Scientist: The target is a cyanobacterial anthranilate phosphoribosyltransferase, possibly just one domain of it: MQSGTPTHSMPLEELIEQILNSHSITRDEEHRLVSALSGSIAMDEDLQAAIQRIFYGMRHGLLNVVD

The starting binder is a nanobody: QVQLVESGGGLVQPGGSLRLSCAASGSFSRFSYVGWYRQAPGKQRELVAHITSGGSTNYADSVKGRFTISRDNAKNTVYLQMNSLKPEDTAVYYCNENLLFNPDEPVPDDDPFASWGQGTQVTVSS

In silico complex, binder last:
């Protein structure tokens, strides 16, 4: 049985740190970040800015987008 | 976006020491890389050292063993202890906070998520 769920069950903060450190993001991770921003629970300013920075990096080729 | 103010630069003899400080107007992001870049006349700006909120450090090869970066979160301040200074260390030293580290490229000049200080001059002269 493949344990392929750790990134989906990982706390959002750890996921963001992993993406920023690796300079890589998967499409599934991207969708998770989009969902977090549209959620009803307020996120702190550091978390929101980090997610927005990741999206900026994707648009401008500063991160590797992988599948 | 925090404002960054560097201090501690000056004139020092080879072999001497200086300690640079970078004071932030507010808390650094817990996701950021905070550190020091330097630029000598006619050269491109280069990474010297950076530190994360978790304490992980990275140093340019040219300064390893001589420079130590540290942070004091209570004071929103990052320090660069520079020992065994050489004339080649002469440059303007800039404090920087940014959210993305890429060891293979410099921080983009137009990155809206990066903050830069105004710089402090370090001169190592015999």

Where do they meet?

Colleague: On a mostly helical face of the target. Numbering each chain sequentially, the binder's CDR1 lies against target Glu13, Asp44, Asp46 and their neighbors, while CDR3 reaches His23, Arg53 and Tyr56. All structures and binding effects here are model predictions, and experiments might disagree.

Scientist: What does S29N/Y33W/L100N do? Binder Ser29 grazes target Asp46, Tyr33 hydrogen-bonds to Asn21, and Leu100 rests against Leu20, His23, Arg53, Leu62 and Leu63.

Colleague: Predicted binding is improved, making this variant the incumbent. Asn29 sits against target Asp46 and hydrogen-bonds to its backbone. Trp33 only brushes Asn21, Asn100 only brushes His23, and binder Phe31 loses touch with Leu20. The new hydrogen bond may help, but the swaps share the credit.

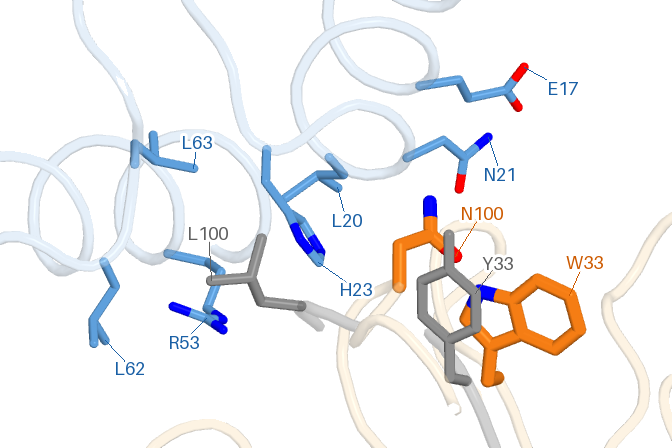
L100N and Y33W near target Leu20, Asn21, His23 and Arg53, with old side chains gray, new ones orange and target residues blue. The close-ups each come from a single predicted structure, whose polar contacts are dashed; some don't hold up in repeat predictions, and the text doesn't count them.

Scientist: And F31S/F101H/F113Y? Binder Phe31 nestles among target Glu13, Ile16, Glu17, Asp46, Leu47 and Ala50. Phe101 leans on Arg53, and Phe113 on Gln52, Arg53 and Tyr56.

Colleague: It is predicted to bind far worse, and its placement is too uncertain to read contacts from. Serine would leave Phe31's partly hydrophobic pocket largely empty, a plausible but unseparated cause.

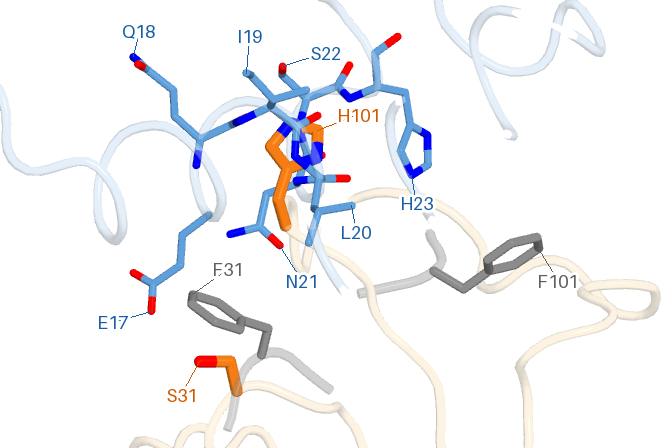
F31S and F101H, overlaid on the incumbent's pose, near target Glu17, Leu20, Asn21 and His23.

Scientist: What about R30W/P112E? Binder Arg30 forms salt bridges with target Glu13, Asp44 and Asp46, plus a backbone hydrogen bond to Asp46. Pro112 rests on Tyr56.

Colleague: The modelled interaction gets much weaker, with no dependable pose. Tryptophan cannot balance the acidic cluster, and glutamate puts a charge where proline met an aromatic ring. Either could be responsible.

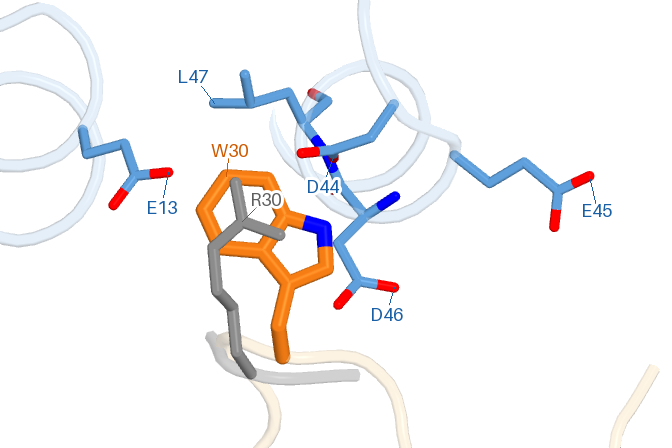
R30W, overlaid on the incumbent's pose, beside target Glu13, Asp44 and Asp46.

Scientist: How does N29S/F113G fare? Binder Asn29 bonds to the backbone of target Asp46, and Phe113 lies across Gln52, Arg53 and Tyr56.

Colleague: Predicted binding is reduced. Ser29 hardly reaches Asp46, and Gly113 just skims Arg53. Binder Leu99 also loses target Ala49, although Phe101 picks up Leu62. Both swaps shrink a contacting side chain, so the blame is hard to divide.

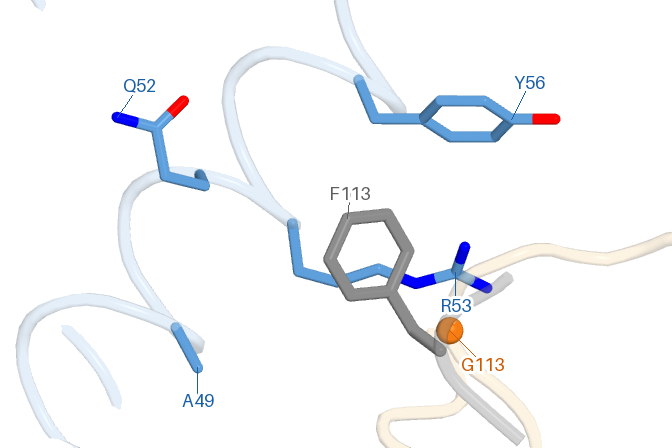
F113G beside target Ala49, Gln52, Arg53 and Tyr56.

Scientist: Take P108I. Binder Pro108 has no consistent contact with the target.

Colleague: Predicted binding is essentially unchanged, so the incumbent stays. Ile108 reaches target Leu62 and binder Asn100 settles against Arg53, but Asn102 loses a backbone hydrogen bond to His23. Perhaps these offset each other, or the added hydrophobic contact is too peripheral to matter.

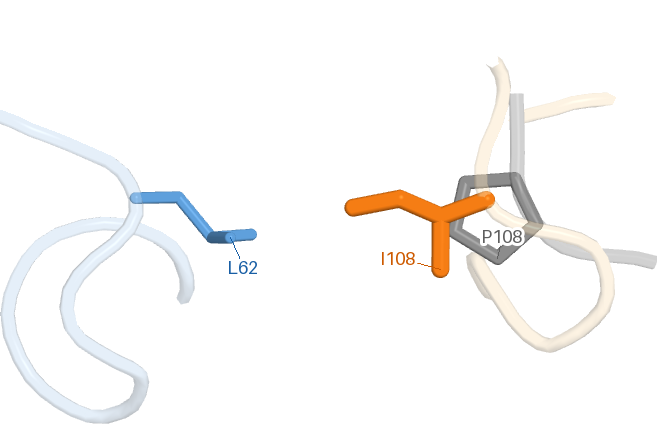
P108I beside target Leu62.

Scientist: And F28L/R30N/F31W? Binder Phe28 grazes target Asp46, Arg30 pairs with the acidic cluster, and Phe31 fills the pocket by Ile16 and Leu47.

Colleague: Together they are predicted to impair binding severely, and no reliable arrangement emerges. The positive charge is gone, and tryptophan may be too bulky for the pocket, but this variant cannot distinguish those explanations.

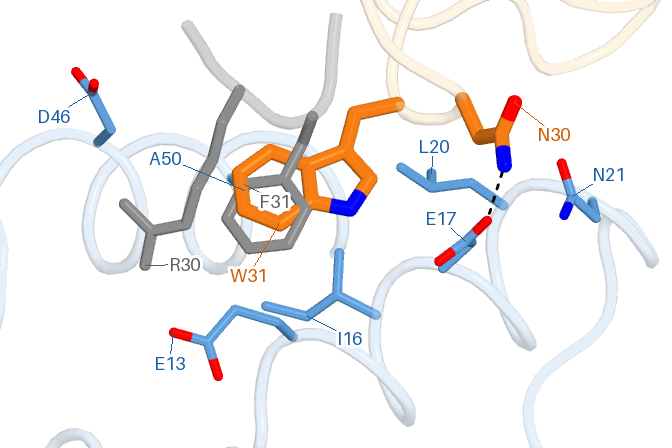
F31W and R30N near target Glu13, Ile16, Glu17, Asp46 and Ala50.

Scientist: What does R30N do alone, given binder Arg30's salt bridges to target Glu13, Asp44 and Asp46?

Colleague: Predicted binding is sharply reduced. Asn30 keeps the backbone hydrogen bond to Asp46 and adds a side-chain one, while binder Phe101 gains His23 and Leu62. But the salt bridges vanish. A short, neutral amide apparently cannot replace a long, positive side chain among carboxylates. This swap could account for the previous result by itself, leaving Trp31 unjudged.

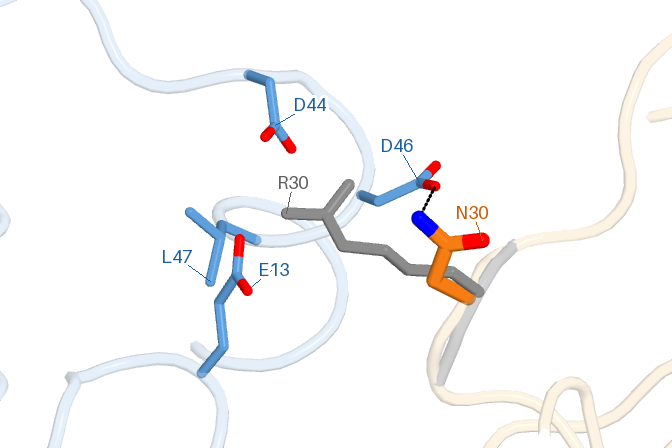
R30N beside target Glu13, Asp44, Asp46 and Leu47.

Scientist: And N29S alone? Binder Asn29 touches target Asp46 and hydrogen-bonds to its backbone.

Colleague: The modelled interaction gets weaker. Ser29 makes only glancing contact, and binder Phe101's new contact with target His23 does not compensate. Asparagine's longer reach probably allows a bond that serine misses. That supports a role for Asn29 in the first variant, and means the N29S/F113G result cannot be pinned on glycine.

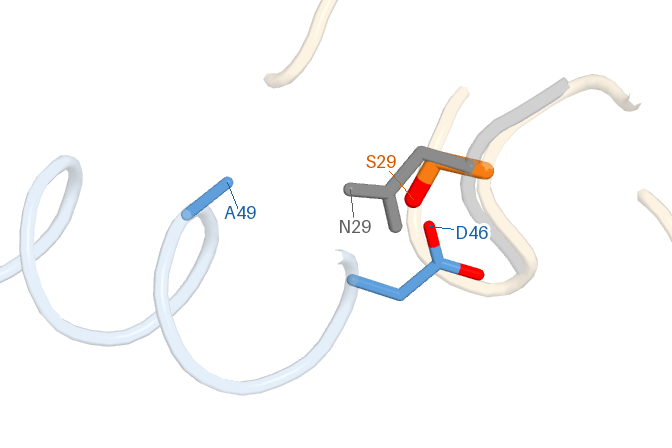
N29S beside target Asp46 and Ala49.

Scientist: What happens with F113K? The binder's ring there covers target Gln52, Arg53 and Tyr56.

Colleague: That variant is predicted to bind worse. Lys113 finds no stable partner, and binder Asn102 lets go of target His23, though Phe101 gains Leu62. A flexible lysine probably cannot reproduce the ring's flat packing surface, and its charge may be unwelcome beside Arg53.

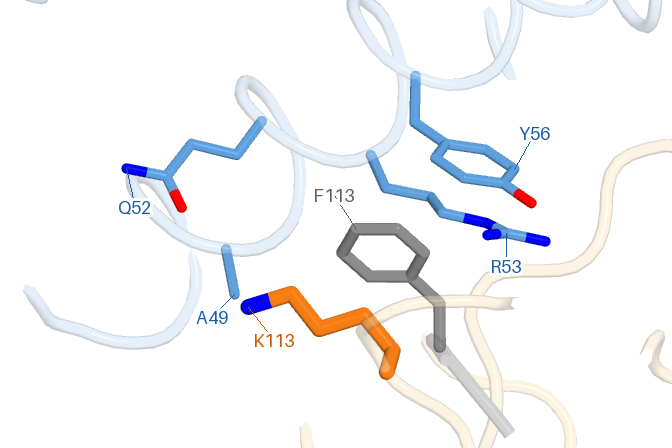
F113K beside target Gln52, Arg53 and Tyr56.

Scientist: Consider R30S/E105L/F113Y. Binder Arg30 engages the target's acidic cluster, Glu105 has no regular partner, and Phe113 meets Gln52, Arg53 and Tyr56.

Colleague: Predicted binding is greatly reduced. Tyr113 preserves the ring's contacts, and Leu105 stays clear of the target. Ser30 hydrogen-bonds to Asp46 but forms no salt bridges. The resemblance to R30N makes the lost charge the likeliest cause.

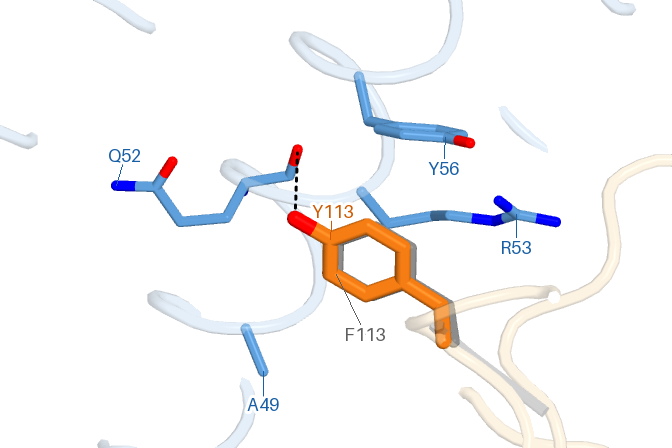
F113Y beside target Gln52, Arg53 and Tyr56.

Scientist: What about F31Y/L99F? Binder Phe31 occupies the pocket by target Ile16, Leu47 and Ala50, and Leu99 touches Ala49 and Arg53.

Colleague: The pair is predicted to impair binding. Tyr31 keeps the pocket contacts and adds Leu20, while Phe99 adds Ala50 and a backbone hydrogen bond to Arg53. Elsewhere, binder Phe101 gains Leu62, but Asn102 loses His23. The bulkier residues may displace CDR3, though the contacts offer no clear explanation. Touching more of the target need not help.

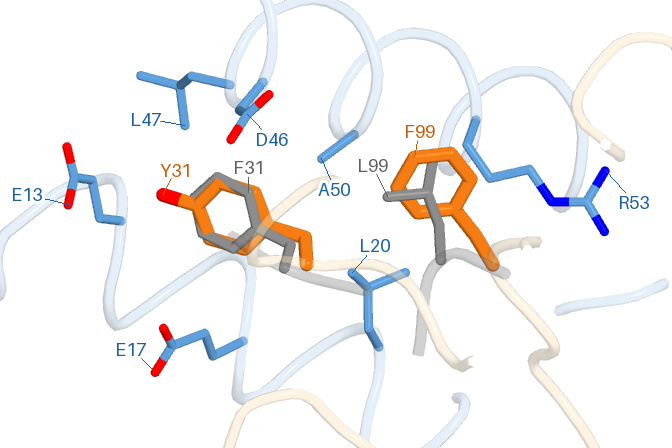
F31Y and L99F near target Glu13, Leu20, Leu47, Ala50 and Arg53.

Scientist: And F101G? Binder Phe101 leans on target Arg53.

Colleague: The modelled interaction gets stronger, and this becomes the incumbent. Gly101 merely brushes Leu20 and Asn21, but other binder residues gain hydrogen bonds: Trp33 to Asn21, and Asn100 to Arg53 and, through the backbone, His23. Removing the ring and freeing the backbone probably lets the loop settle where its polar groups can pair up.

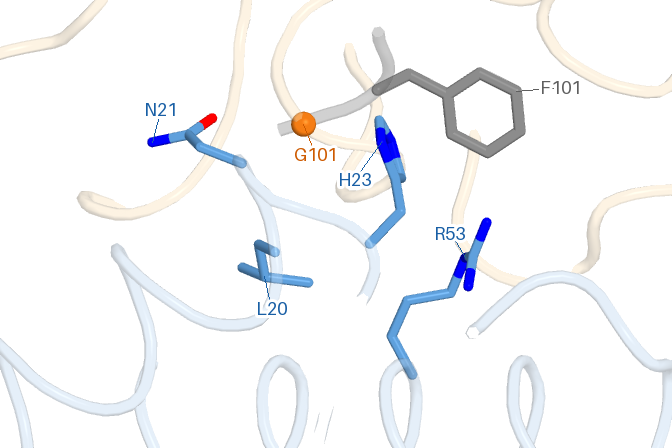
F101G near target Leu20, Asn21, His23 and Arg53.

Scientist: How about T52S/P103T? Neither binder Thr52, in CDR2, nor Pro103, in CDR3, keeps any contact with the target.

Colleague: This variant is predicted to bind better and takes over as incumbent. Thr103 now rests against target His23, while Ser52 remains out of contact. The new contact or release from proline's rigidity could explain it, though a contribution from Ser52 cannot be excluded.

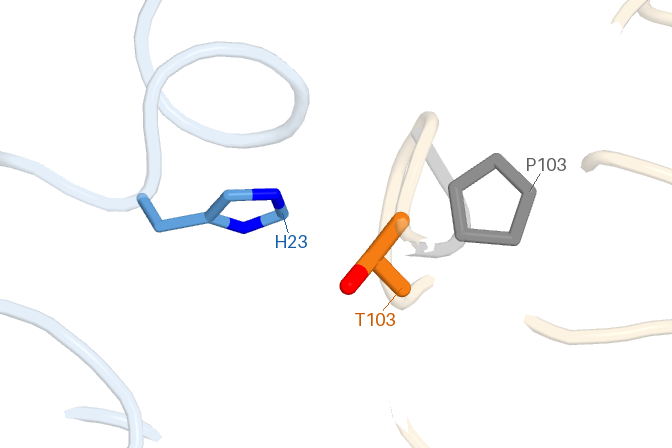
P103T beside target His23.

Scientist: What does F31G/P112L do? Binder Phe31 sits in its pocket by target Ile16 and Leu47, and Pro112 lies against Tyr56.

Colleague: The modelled interaction gets far weaker, leaving no trustworthy pose. Glycine would vacate the pocket, echoing the earlier variant with Ser31, but replacing proline could also disturb CDR3.

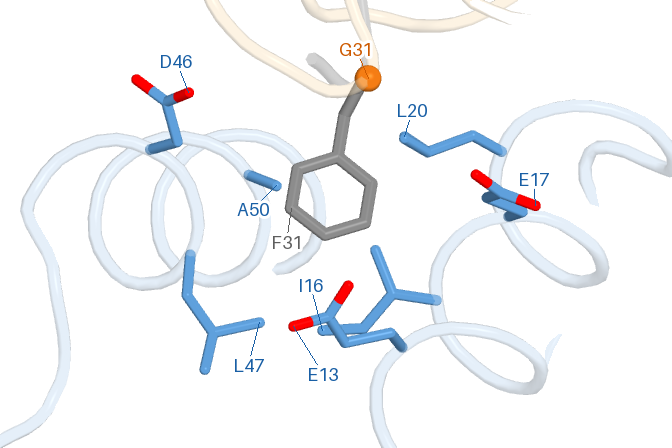
F31G, overlaid on the incumbent's pose, near target Glu13, Ile16, Glu17, Leu47 and Ala50.

Scientist: And R30E? Binder Arg30 still bridges target Glu13, Asp44 and Asp46.

Colleague: It is predicted to bind much worse, with no convincing placement. Glutamate brings negative charge into an already negative patch, presumably turning attraction into repulsion.

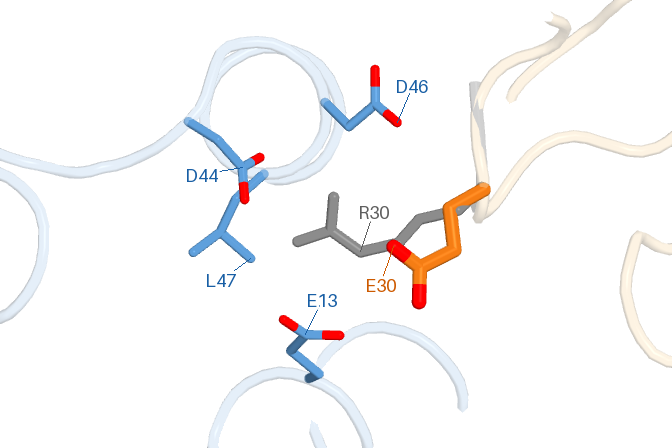
R30E, overlaid on the incumbent's pose, beside target Glu13, Asp44 and Asp46.

Scientist: What of R30S/L99W/D111N? Binder Arg30 holds the acidic cluster, Leu99 touches target Ala49 and Arg53, and Asp111 forms a salt bridge with Arg53.

Colleague: Predicted binding is heavily reduced, and the pose is uncertain. Charge pairing is removed from both loops, and tryptophan may crowd the target helix. Since losing Arg30 is so costly alone, this says little about the other swaps.

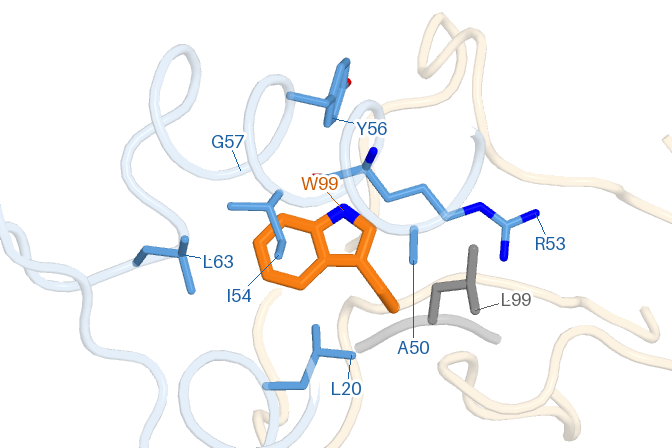
L99W near target Leu20, Ala50, Arg53 and Tyr56.

Scientist: Which design comes out best overall?

Colleague: The one carrying S29N/Y33W/T52S/L100N/F101G/P103T. It has a confidently modelled interface and is predicted to bind far better than the start. Its sequence is: QVQLVESGGGLVQPGGSLRLSCAASGSFNRFSWVGWYRQAPGKQRELVAHISSGGSTNYADSVKGRFTISRDNAKNTVYLQMNSLKPEDTAVYYCNENLNGNTDEPVPDDDPFASWGQGTQVTVSS

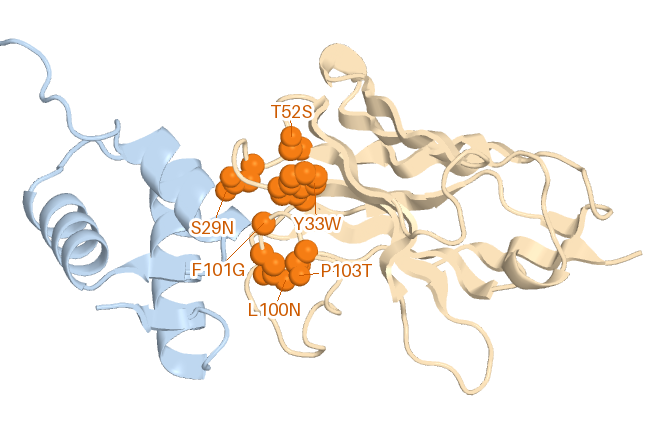
The final complex, with the target pale blue, the binder pale orange and side chains that differ from the start as orange spheres.

Scientist: So what does this target want from a binder?

Colleague: Above all, the predictions favor arginine at binder position 30, facing target Glu13, Asp44 and Asp46. Beside it, they favor Asn29 for its bond to the Asp46 backbone, and Phe31 in the pocket by Ile16, Leu47 and Ala50, although Phe31 is never swapped alone.

In CDR3, they favor an aromatic ring at 113 over target Gln52, Arg53 and Tyr56. Binder Leu99 and Asp111 against Arg53, and Pro112 against Tyr56, also carry the interface, but their individual worth is unresolved. Glycine at 101 appears to let Trp33 and the polar stretch of Asn100, Asn102 and Thr103 engage target Asn21, His23 and Arg53.

The predictions argue against neutral or acidic residues at 30, serine at 29, lysine at 113 and, more tentatively, emptying the pocket at 31 or enlarging 31 and 99 together.